Engineer: The binder covers a largely helical surface of the target, a late competence development ComFB family protein from Eubacteriales.

Target: MNGEDANSYVIKNVVEELVAFHLDDCIAAAGTCGCPRCRADITAYTLNHFPPRYVVTEMGDILVRANMMTPQSGADIIAEVMQAIKVVSQSPHHKSESPVG

Starting minibinder, 65 residues: SEELKKKIREKLESRMNASKPFFAALLDAIRKNPKGKKKDEEFVNHLKKKYFEMFRELIEKLDKQ

What does that surface offer?

Analyst: The target presents nonpolar F21, M59, I62, A66, M69, P71 and I78, alongside charged D25, E58, D61 and R65. Two binder helices lie across them. Every structure and binding outcome here is predicted, not measured.

Engineer: The starting design is our reference. With binder mutations L47A and M54Y, does it bind more or less avidly?

Analyst: Less avidly, the prediction suggests. In helix 2, L47 rests against target I78, and M54 against target F21 and M69. The mutant has no reliable modelled placement, so the cause is unclear. Both mutations are dropped.

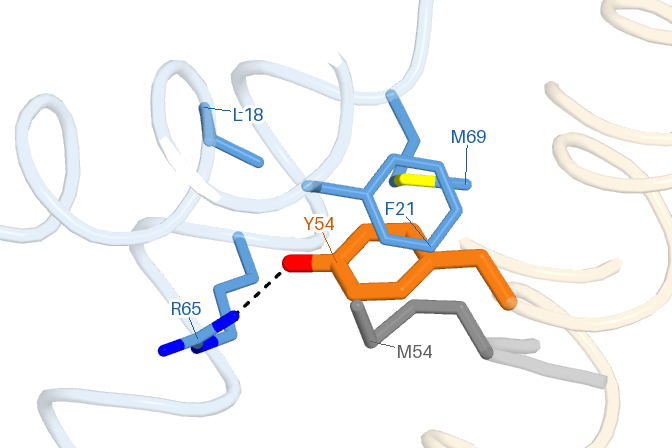
M54Y near target F21 and M69, with the old side chain gray, the new one orange and target residues blue. Throughout, dashed lines are the polar contacts of just the one model drawn; only those that persist from model to model count as bonds in the text.

Engineer: Is K61R likely to gain or lose affinity?

Analyst: It is predicted to gain. This helix 2 residue keeps its contact with target I62 and adds salt bridges to target E58 and D61. Arginine's broad charged tip plausibly pairs with those acids well enough to offset the target's nearby positive K12 and R65. This mutant becomes the reference.

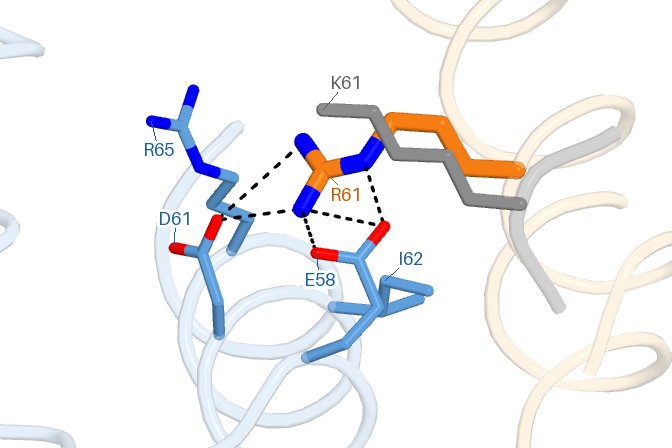
K61R with target E58, D61, I62 and R65.

Engineer: How do L47A and Y51W change binding?

Analyst: They leave predicted binding about as is, and neither is kept. Alanine loses target I78. Tryptophan, also in helix 2, gives up target F21 and the hydrogen bond to target H22, lying along target M69, T70 and G74. Since L47A is tolerated here, M54Y may explain the earlier loss.

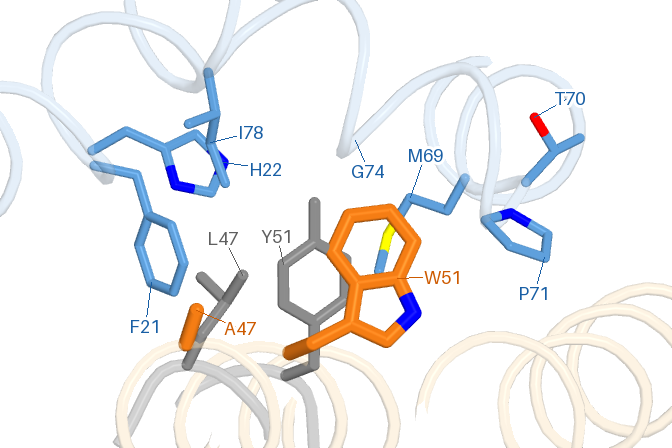
Y51W and L47A with target F21, H22, M69, T70, G74 and I78.

Engineer: After K11N and L47V, is binding more or less avid?

Analyst: Less avid in the model, so the reference stands. In helix 1, K11 touches target A66 and hydrogen-bonds to target N67, while the shorter asparagine only grazes them. Valine still reaches target I78, but binder Y51 loses target F21 and H22. Neither mutation can be singled out.

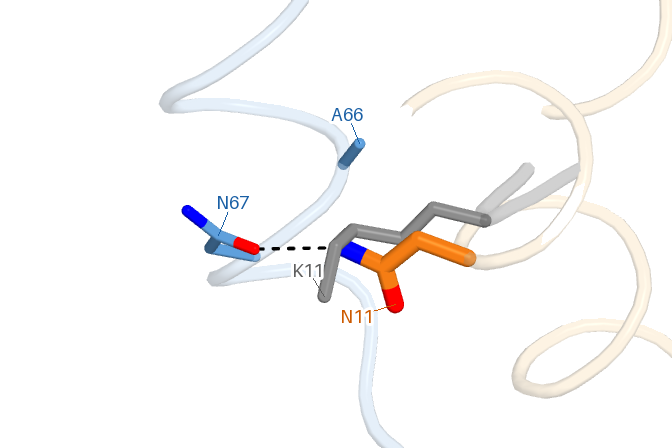
K11N with target A66 and N67.

Engineer: Would R15N with A18E gain or lose affinity?

Analyst: Gain, by prediction, making this the reference. Both sit in helix 1. Asparagine keeps arginine's hydrogen bond to the target's A66 backbone and its contact with target T70, but loses the backbone bond to target N67. Glutamate brushes target P71, where alanine has no steady partner. These contacts don't explain the gain.

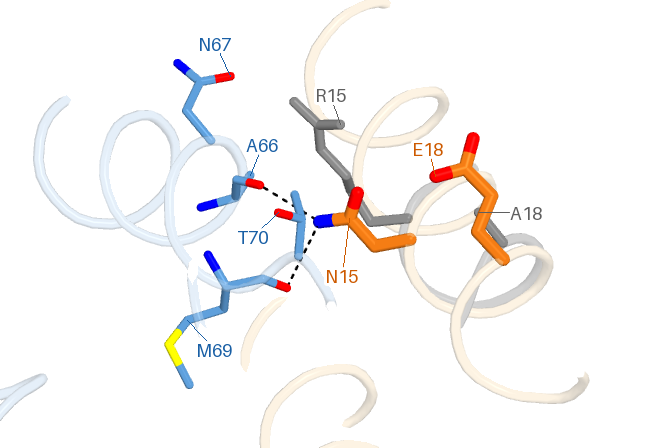
R15N and A18E with target A66, N67, M69 and T70.

Engineer: What does K11I do to binding?

Analyst: Predicted binding stays about level, so K11 remains. In this reference the lysine only touches target A66. Isoleucine touches target N67 too, and the tie suggests the charge is dispensable.

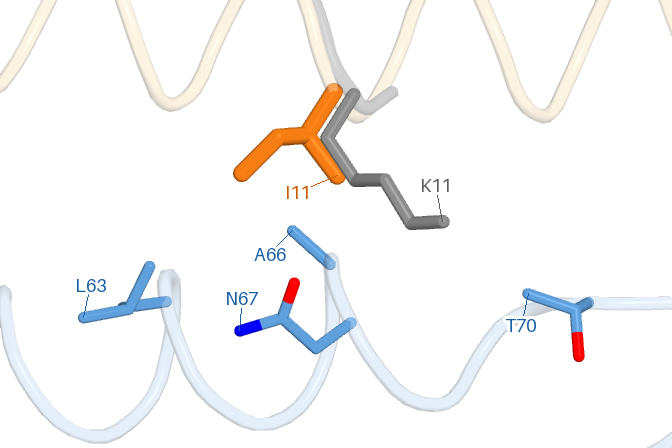
K11I with target L63, A66, N67 and T70.

Engineer: Do M54V and L58F make binding more or less avid?

Analyst: Far less avid, as modelled, and the pair is dropped. Valine retains target F21 and M69. Phenylalanine, a turn further along helix 2, keeps target I62 and R65 and adds M69. A rigid ring might crowd this spot, but the contacts alone don't explain the loss.

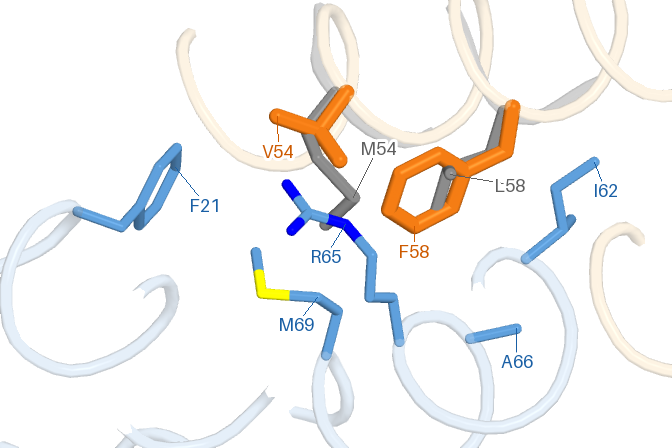
L58F and M54V with target F21, I62, R65, A66 and M69.

Engineer: Should K50R with Y51V gain or lose affinity?

Analyst: It is expected to gain, and becomes the reference. Like lysine, arginine lies against target F21, hydrogen-bonds to its backbone and forms a salt bridge with target D25. Valine loses tyrosine's bond to target H22 and only skims target F21 and M69, while binder N15 now meets target M69. The smaller residue may let the helices settle closer, though either mutation could be responsible.

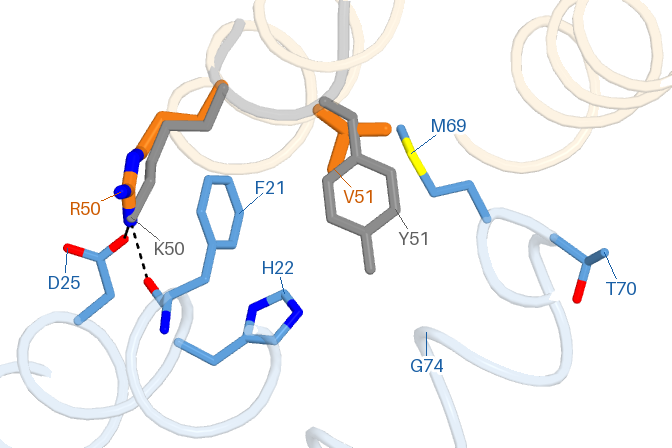
Y51V and K50R with target F21, H22, D25, M69, T70 and G74.

Engineer: How does L47F affect binding?

Analyst: It erodes predicted binding, so leucine stays. Both side chains contact target I78. The ring finds no new partner and may be too bulky there.

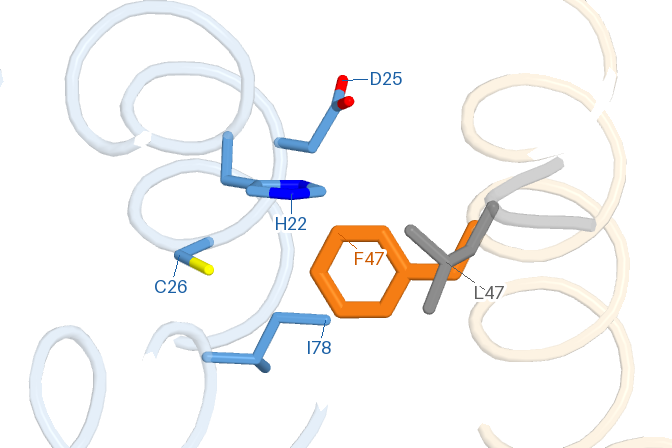
L47F with target H22, D25, C26 and I78.

Engineer: With S19F and F55M, is the binder more or less avid?

Analyst: Apparently neither; modelled binding looks unchanged, and so is the reference. In helix 1, serine just brushes target P71, whereas phenylalanine covers target M69, T70 and P71. In helix 2, methionine preserves the nonpolar contact with target M69. The wider coverage brings no net benefit.

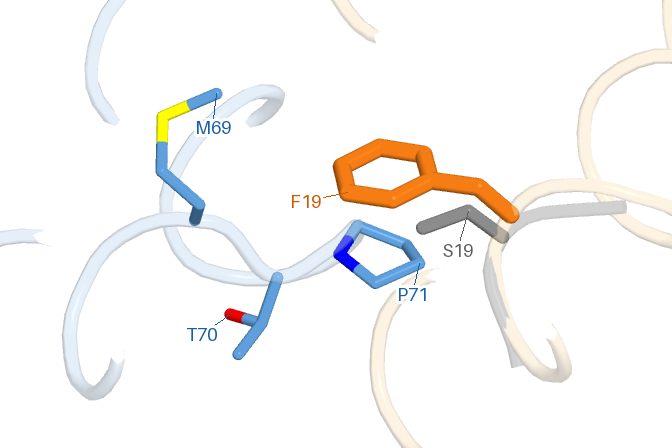
S19F with target M69, T70 and P71.

Engineer: Is L4P with L47F likely to gain or lose affinity?

Analyst: Likely to lose, by prediction, so neither is kept. Proline nearly loses leucine's contact with target M59 and may disturb the start of helix 1. Phenylalanine touches target H22 as well as I78, but it is already unfavorable alone, so proline need not be the cause.

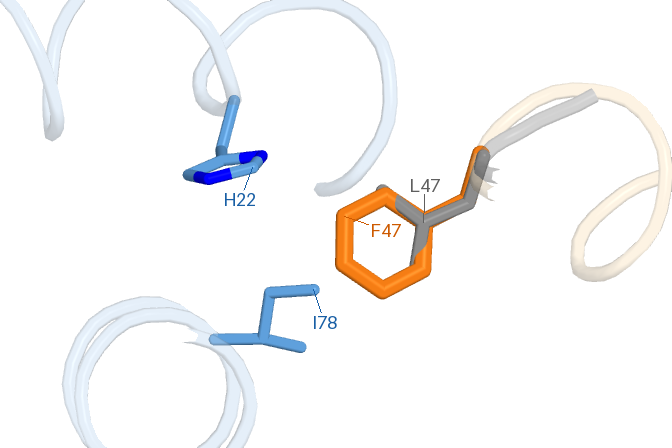
L47F with target H22 and I78.

Engineer: What does L4V alone do?

Analyst: It leaves computed binding about as is, and L4 stays. The shorter valine has no lasting contact with target M59, suggesting that this one matters little.

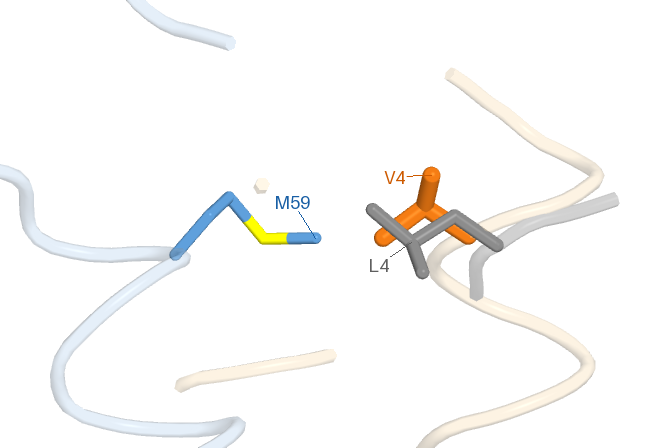
L4V with target M59.

Engineer: After F43Q, is binding more or less avid?

Analyst: Neither, the model suggests, so the reference holds. In helix 2, F43 lies over target D25, C26 and A29. Glutamine only grazes target A29, and binder L47 loses target I78. This end of the interface seems forgiving.

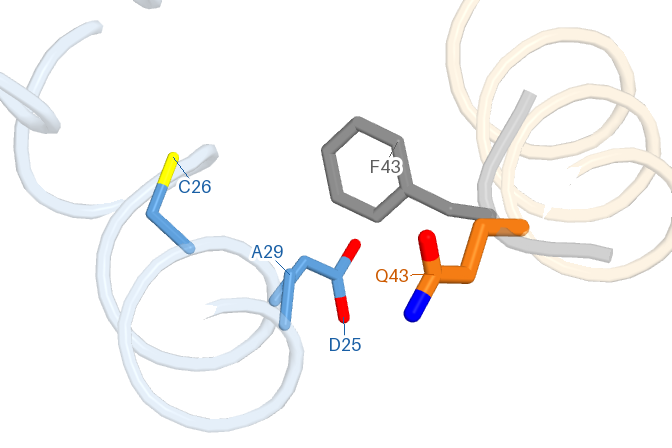
F43Q with target D25, C26 and A29.

Engineer: Would F22V with V51W gain or lose affinity?

Analyst: Likely neither; predicted affinity holds, and the pair is set aside. At 22, in helix 1, valine still touches target P71. At 51, tryptophan replaces faint contacts with a fuller fit along target M69, T70 and G74, again without a net gain.

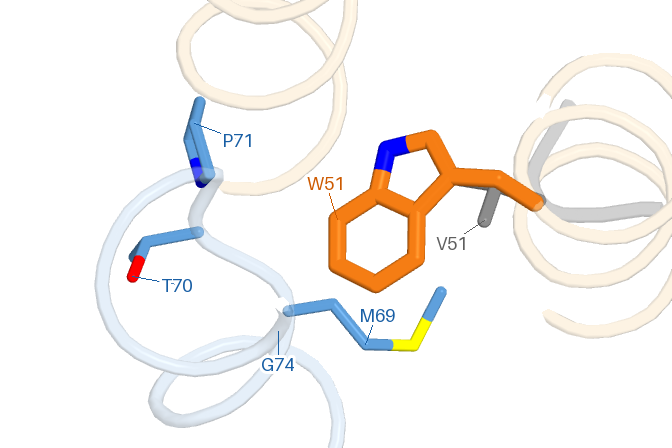
V51W with target M69, T70, P71 and G74.

Engineer: How do P21A and M54V change binding?

Analyst: They boost predicted binding, giving a new reference. Neither proline nor alanine at 21 steadily touches the target, but alanine may steady helix 1. V54 keeps target F21 and M69 while losing target L18. Credit can't be divided, but valine's acceptability here points to L58F in the earlier large loss, albeit in a different background.

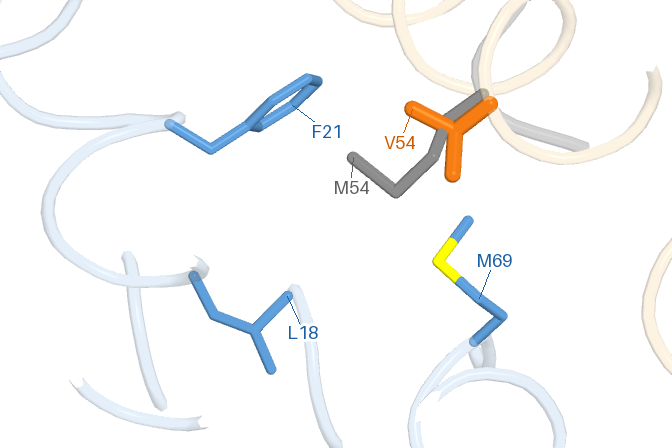
M54V with target L18, F21 and M69.

Engineer: Do F55V and Q65N make it more or less avid?

Analyst: Far less avid, as computed, so both are dropped. Valine scarcely reaches target M69, which phenylalanine covers. In the binder's terminal loop, asparagine keeps target M59 but loses target E58. Both side chains shorten, and either lost contact could matter.

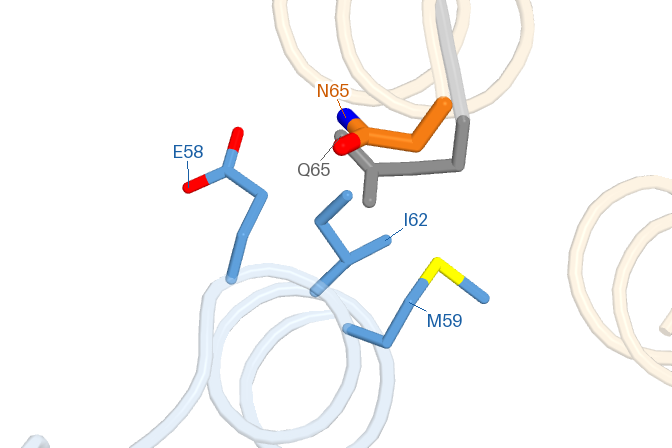
Q65N with target E58, M59 and I62.

Engineer: Is L12F with R61G likely to gain or lose affinity?

Analyst: It is predicted to lose heavily, and the reference stands. In helix 1, L12 rests against target A66, while R61 bridges to target E58 and D61. The mutant has no dependable modelled position. Glycine cannot form those salt bridges and tends to weaken helices, and phenylalanine may crowd the target, but both explanations are inferences.

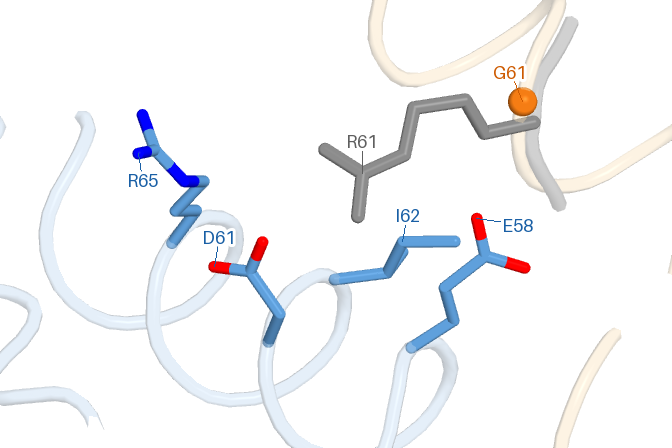
R61G with target E58, D61, I62 and R65.

Engineer: Which design comes out best?

Analyst: The one carrying R15N, A18E, P21A, K50R, Y51V, M54V and K61R. Its interface is confidently modelled, and its predicted binding is far better than the start's.

Final sequence: SEELKKKIREKLESNMNESKAFFAALLDAIRKNPKGKKKDEEFVNHLKKRVFEVFRELIERLDKQ

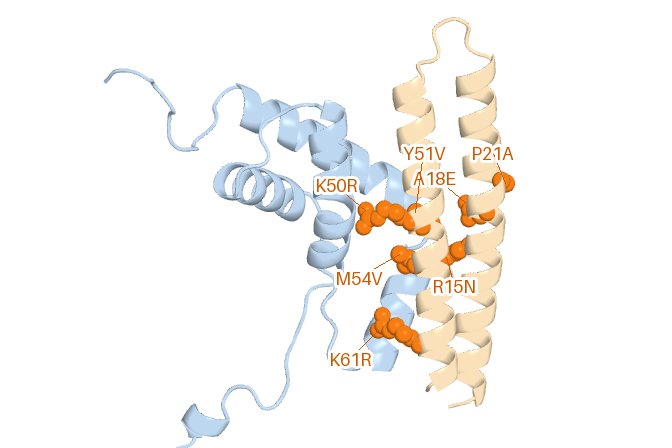
The whole final complex, with the target pale blue, the binder pale orange and side chains that differ from the start as orange spheres.

Engineer: So what does this target want from a binder?

Analyst: The predictions favor a nonpolar middle flanked by salt bridges. Binder R61, facing target E58 and D61, has the clearest support, while binder R50 pairs with target D25. Between them, the favored binder has compact V54 against target F21 and M69, F55 against target M69, and L58 beside target R65. Binder L12 and N15 meet target A66, through nonpolar contact and a backbone hydrogen bond respectively. Binder I8, L62 and Q65 gather around target M59.

Binder positions 4, 11 and 43 tolerate some change, and 51 needs no large ring. The predictions disfavor phenylalanine at 47. Less certainly, because these mutations come in pairs, they argue against new aromatic rings at 12, 54 and 58, shortening 55 and 65 together, and glycine at 61.